A helical minibinder against a Gillisia outer membrane protein

The surface that the binder covered was a broad, mostly hydrophobic stretch of β-strands, with a few polar and loop residues at its margins. It belonged to a Gillisia outer membrane protein with a β-barrel domain, and the sequence used may be just one domain of that protein. All structures and binding effects described here were predicted by computer, and none was measured.

Target sequence: MTLIFFISAGADIRNAVYKGTVNGRGFDGVFRFGARKEKIQVDLFYEIFKIIEYKSFGITLNYVLMPDKKLTPLLGIELGMIQRPKHLYPSLAALGELDYHFGPFFIYIKGEIKVRPDINDKIKGSVYGGLGYKFN

Starting binder, 67 residues folded into two helices: SESEHERRAQAILDSIESAFQAILRRLQRRLARLKAEGDPSNEEKIRETENLIILVRVSIALVRLLA

Structure prediction before any mutation:
């Protein structure tokens, strides 16, 4: 079975499309390095939202639905940490992603529901969009 | 050839796991040090270090799943 590695960069769509709707100022970016082997995808992620002093990093495990198609949905879980100014919190999330592949590139949209202990044990939803590059 | 690509992919995965194993060893030493000090002010740092260890162990398991 062939491993395909990838990198990607994306952003919280609310900050990218509705400038000023969340905190009004700044870029919430997410970067990934990962690998896919048939129906399994594992990636390392790093998220920075500097204006609220929020960083998050960790790993995801995804199940790839219809891996042979141009349009591929994924379902997964994320385990990581959230770095705030004085504290490092654990984090857990459930996610769904839709990738559109063209040549060595893909564009994606990812919905995420994240347990955020840094905000009174609340669950926070996010939608990211971005671009990836595959290499092997 | 297909076998060359597979060997390169395995080498990358081995390197990633090696880096995680090195990080794990560092975190385990930090945890031991913090516990040995016996200072109640270290409780938060102990919890943070324990959580990081869990994350690194899961990461190693997932890298091995791809191998």
């Amino acid at each position: 079975m062939t491993l395909i590695f990838f990198i990607s960069a994306g952003a919280d769509i609310r900050n990218a499309v509705y400038k000023g709707t969340v905190n009004g100022r700044g870029f919430d970016g997410v970067f990934r390095f990962g690998a896919r082997k048939e129906k399994i995808q594992v990636d390392l992620f790093y998220e920075i939202f500097k204006i609220i002093e929020y960083k998050s990093f960790g790993i995801t495990l995804n199940y790839v639905l219809m891996p042979d198609k141009k349009l591929t949905p994924l379902l997964g879980i994320e385990l990581g940490m959230i770095q705030r100014p004085k504290h490092l919190y654990p984090s857990l999330a459930a996610l769904g992603e839709l990738d559109y592949h063209f040549g060595p590139f893909f564009i994606y949209i990812k919905g995420e529901i994240k347990v955020r202990p840094d905000i009174n044990d609340k669950i926070k939803g996010s939608v990211y969009g971005g671009l990836g590059y595959k290499f092997n | 050839s297909e076998s060359e690509h597979e060997r390169r992919a395995q080498a990358i995965l081995d390197s990633i796991e090696s880096a995680f194993q090195a990080i794990l060893r560092r975190l385990q030493r930090r945890l031991a040090r913090l516990k040995a000090e016996g200072d109640p002010s270290n409780e938060e740092k102990i919890r943070e270090t324990e959580n990081l260890i869990i994350l690194v162990r899961v990461s190693i398991a997932l890298v091995r799943l791809l191998a």

The binder's first helix lay over target L3, F5, F33 and L44. Its second ran from target H87 and L88, across F57 and L79, to I40, V42 and K37. Each mutant was built on the running best and compared with it.

1. The first mutant combined I16N and L62M. Binder I16 had rested on target F33, and binder L62 on target V42, I59 and L61. The pair was expected to reduce affinity sharply, and the model could not place the mutant with confidence. A polar asparagine against an aromatic ring may have been costly, but the two changes were not tested separately.

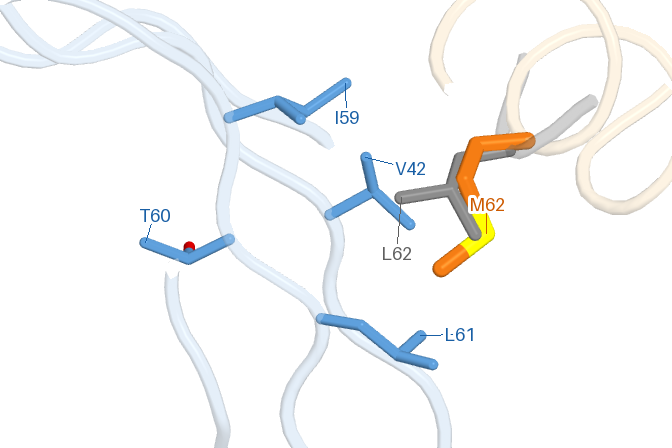
L62M laid onto the earlier design's pose, with the old side chain in gray, the new one in orange and target V42, I59, T60 and L61 in blue. Dashes in these pictures mark polar contacts in a single prediction; the text follows the consensus of the predictions, so the two can differ.

2. A67V enlarged the binder's last residue, whose backbone formed a hydrogen bond with target K37. The mutant ranked lower. Valine kept that bond, and binder H5 picked up a contact with target N136, so the contacts did not explain the drop.

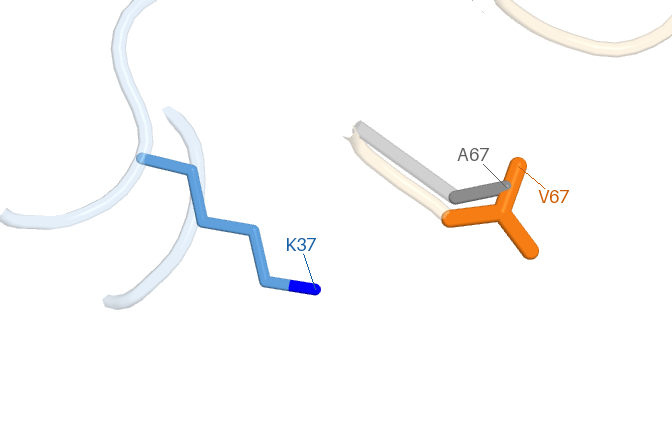
A67V beside target K37.

3. At the other end of the binder, S1H replaced a serine that had no stable contact with the target. By the model, this mutant was less likely to bind. The histidine made no lasting contact either, and although binder H5 again reached target N136, nothing at the interface accounted for the loss.

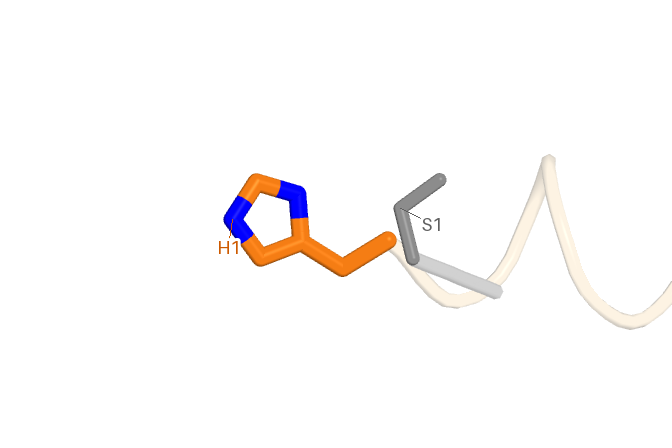
S1H, with no target residue close enough to be drawn.

4. L65D put an acid in place of a binder leucine that had leaned on target I40. It ranked far lower, and no reliable bound structure emerged. Aspartate is short, charged and costly to strip of water, which probably made it a poor partner for isoleucine.

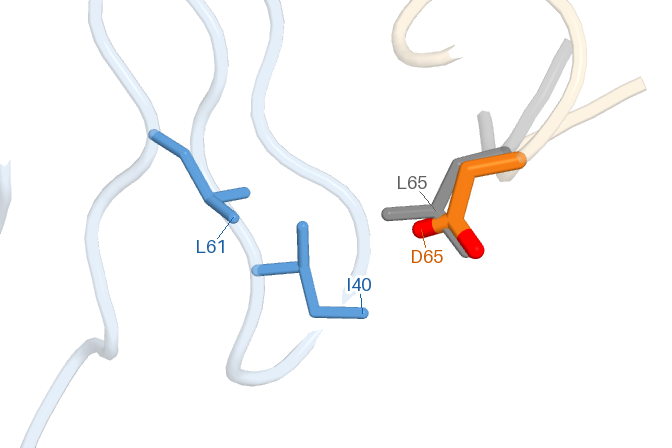
L65D laid onto the earlier design's pose, near target I40 and L61.

5. S3T and A9S came together in the first helix. Binder S3 had made no regular contact, while binder A9 sat against target L3 and F5. The mutant was expected to enhance affinity and became the running best. T3 stayed off the target, and S9 kept alanine's partners, as might be expected of another small residue. Binder H5 touched target N136, but it had also done so in lower-ranked mutants. The source of the gain was unclear, and neither change could claim it alone.

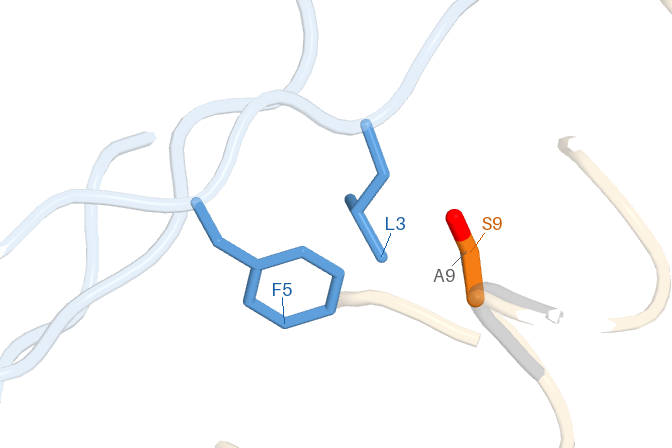
A9S against target L3 and F5.

6. A22R introduced a long, positively charged side chain where the binder's alanine had no steady partner on the target. The ranking stayed about level, and the change was not kept. Arginine found no partner either, so it presumably remained in solvent, where a charge is easily accommodated.

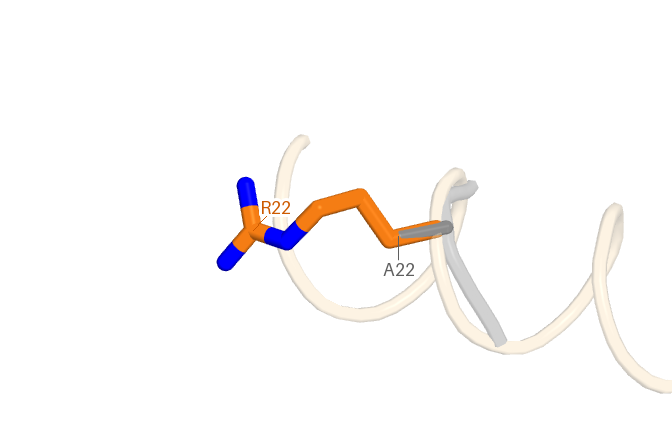
A22R, with no target residue near enough to show.

7. Next came S9T with L66M. Binder S9 had touched target L3 and F5, while binder L66 lay against target L3 and V42 and hydrogen-bonded to K37 through its backbone. The model judged this mutant much less likely to bind and gave it no trustworthy pose. Threonine's branch may have crowded a close contact, or flexible methionine may have fitted less well than leucine. Either or both could have been responsible.

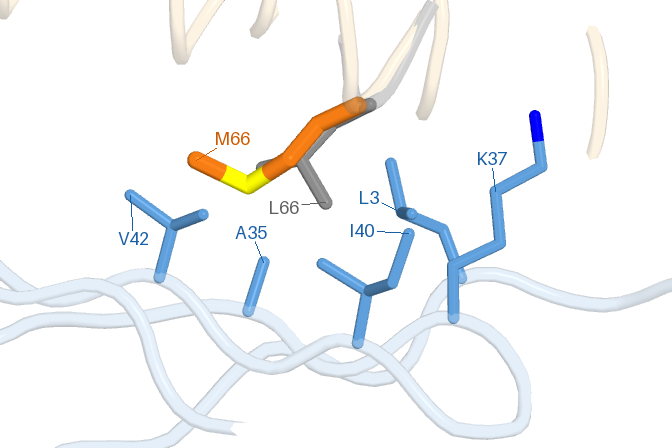
L66M laid onto the earlier design's pose, among target L3, A35, K37, I40 and V42.

8. I12M altered a binder residue that packed against target F5. This mutant ranked higher and took over as the running best, carrying T3 and S9 with it. Methionine had the same partner. Its slim, flexible side chain may have settled more comfortably against the ring, and it also tends to suit a helix better than β-branched isoleucine does.

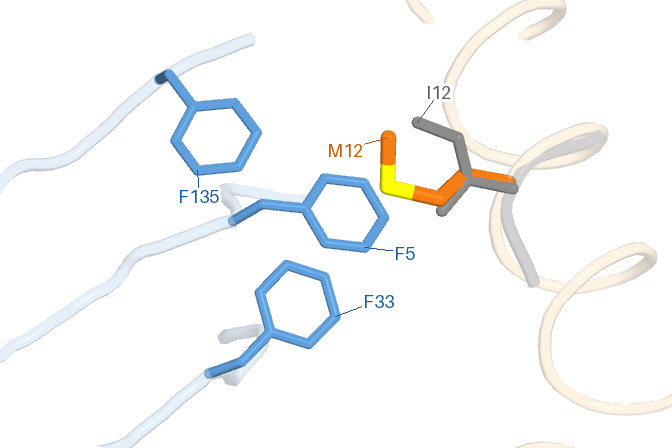
I12M near target F5, F33 and F135.

9. L62I swapped the binder leucine lying on target V42, I59 and L61 for its isomer. A reduction in affinity was predicted. Isoleucine held on to V42 and I59 but lost L61, and the binder's tail loosened: L65 left target I40, L66 left target L3, and A67 lost its hydrogen bond to target K37. Branching next to the backbone may have nudged the end of the helix out of place.

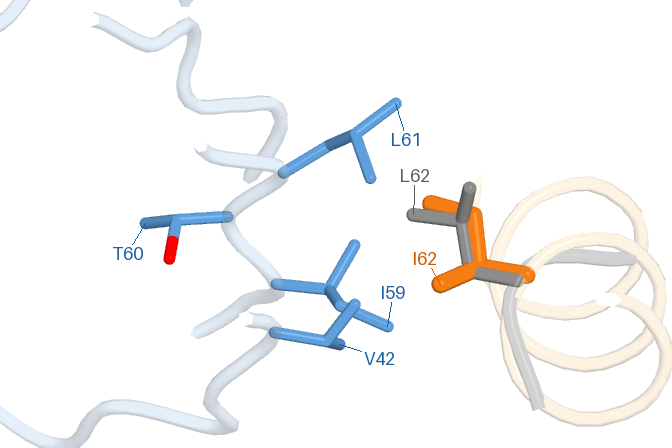
L62I beside target V42, I59, T60 and L61.

10. E48I and L66Q changed both ends of the second helix. Binder E48 had lain against target L88 and hydrogen-bonded to its backbone, and binder L66 had covered target L3 and V42, with a backbone bond to K37. The mutant fell far below the running best, and its position on the target was uncertain. Isoleucine cannot make a side-chain hydrogen bond, and glutamine brings a polar group to a greasy patch, so both were plausible culprits.

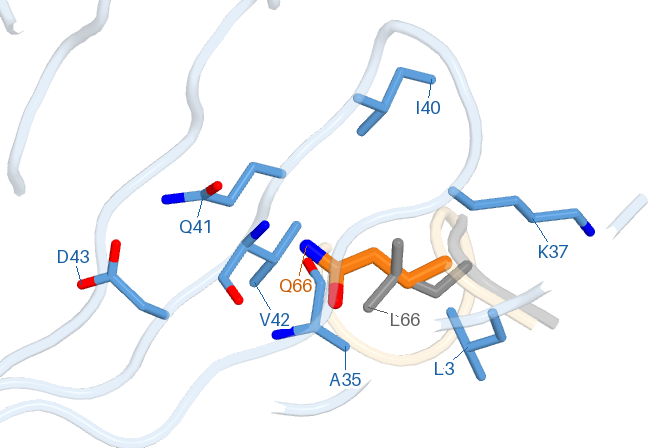
L66Q laid onto the earlier design's pose, with nearby target residues including L3, K37, I40 and V42.

11. M12F placed an aromatic ring at the binder position where methionine met target F5. It was expected to reduce affinity greatly, and the model found no convincing way to dock it. Since both isoleucine and methionine had been accommodated here, the likely problem was the width and rigidity of the ring.

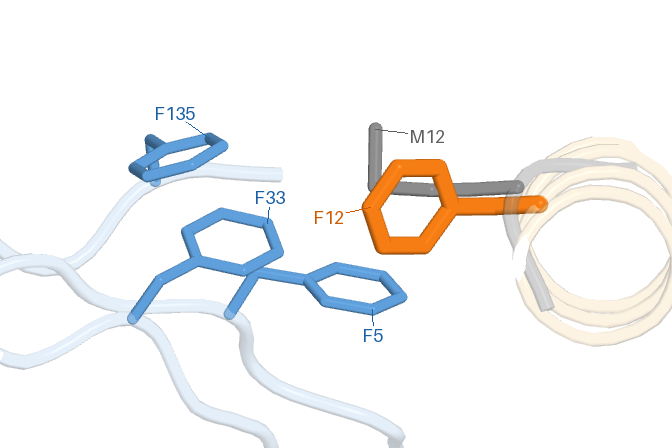
M12F near target F5, F33 and F135.

12. L66F enlarged the binder leucine that touched target L3 and V42 and bonded to K37 through its backbone. By the model, the result was far less likely to bind. Phenylalanine spread over target L3, A35, K37, I40 and V42, but the backbone bond disappeared. Binder L55 and V58 moved onto target I59, giving up F57 and L79 respectively, and binder S9 lost target L3. The ring seemed to win local contacts by displacing the rest of the binder.

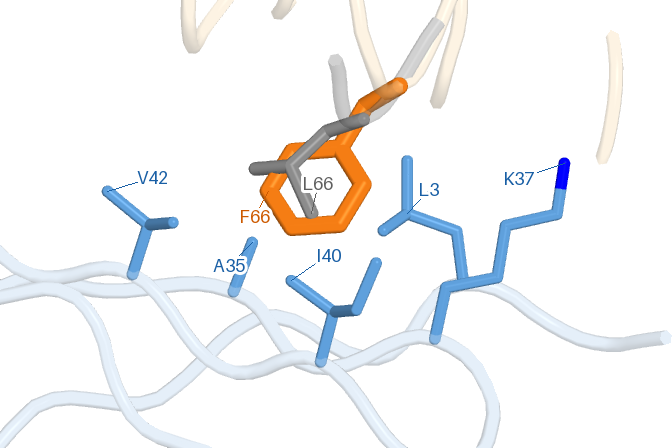
L66F among target L3, A35, K37, I40 and V42.

13. F20V shrank the binder side chain that reached target L44. The mutant ranked below the running best. Valine made no consistent contact with the target, probably because it was too short to span the gap.

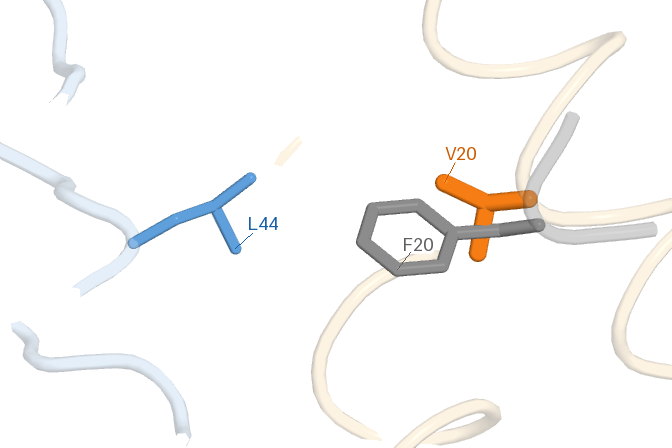
F20V opposite target L44.

14. L52F and L65W replaced two binder leucines with aromatics. In the running best, L52 touched target F57 and L88, and L65 touched target I40. The model expected a large loss of affinity. F52 kept F57 but lost L88, W65 added target L61 to I40, and binder L66 slipped off target L3. The extra bulk may have disturbed how the helix sat, though the blame could not be divided between the changes.

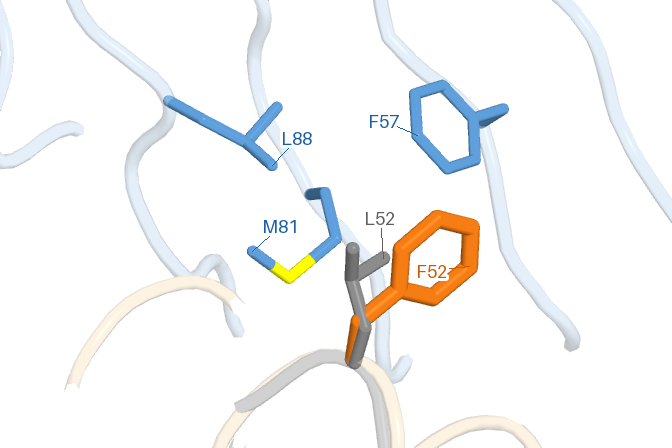
L52F near target F57, M81 and L88.

15. H5Q replaced a binder histidine that only grazed target N136. The mutant was more likely to bind, by the model, and became the running best. Glutamine packed more fully against N136. Its flexible, polar side chain plausibly suited this asparagine at the edge of the site better than a ring did, although no hydrogen bond was identified.

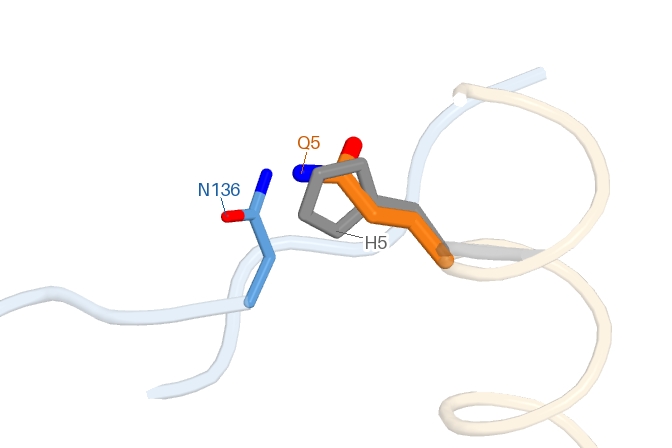
H5Q beside target N136.

16. L62G removed the binder side chain that lay on target V42, I59 and L61. The predicted affinity was essentially unchanged, and the running best stood. Glycine only brushed those residues, while binder L66 gained a contact with target A35. This was surprising, since glycine also tends to weaken helices. The new contact may have compensated, and the result suggested that isoleucine's earlier penalty came from its shape more than from lost packing.

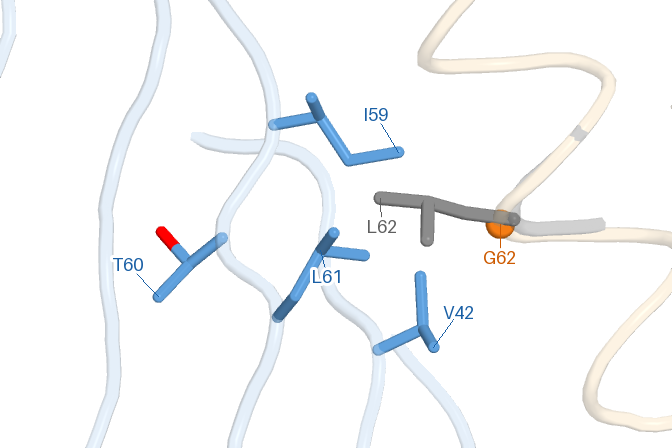
L62G opposite target V42, I59, T60 and L61.

The best design overall was mutant 15, which carried S3T, H5Q, A9S and I12M, all in the first helix. It ranked far higher than the starting binder, and its interface was predicted with confidence.

Final sequence: SETEQERRSQAMLDSIESAFQAILRRLQRRLARLKAEGDPSNEEKIRETENLIILVRVSIALVRLLA

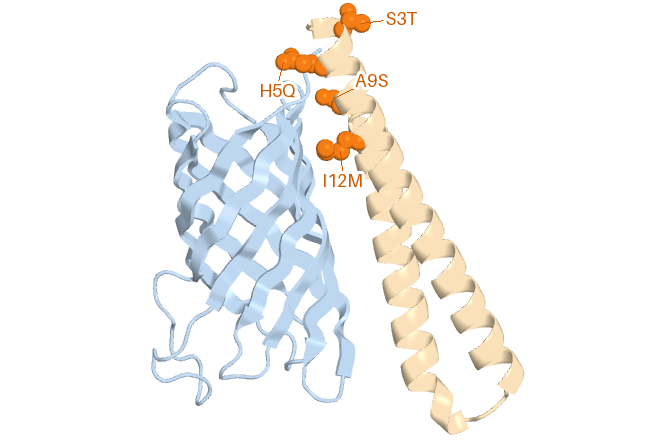
The final complex, with the target in pale blue, the binder in pale orange and the side chains that differ from the start as orange spheres.

On this target, the predictions favored hydrophobic side chains of the right shape, with polar residues at the margins. In the binder's first helix, that meant glutamine at 5 against target N136, methionine at 12 on target F5, and phenylalanine at 20 to reach target L44. Small S9 and aliphatic L13 covered target L3 and F5, and I16 met target F33, though none of these was varied alone.

In the second helix, the favored design kept leucine at 65 on target I40 and at 66 on target L3 and V42, with backbone bonds from 66 and 67 to target K37. Binder N51, L52, L55 and V58 covered the patch around target F57, L79 and M81, while E44 and E48 hydrogen-bonded to target H87 and L88, but their individual worth was not isolated. Position 62 accepted leucine or glycine. The predictions argued most strongly against phenylalanine at 12 or 66 and aspartate at 65, and less strongly against isoleucine at 62, valine at 20 or 67, and histidine at 1.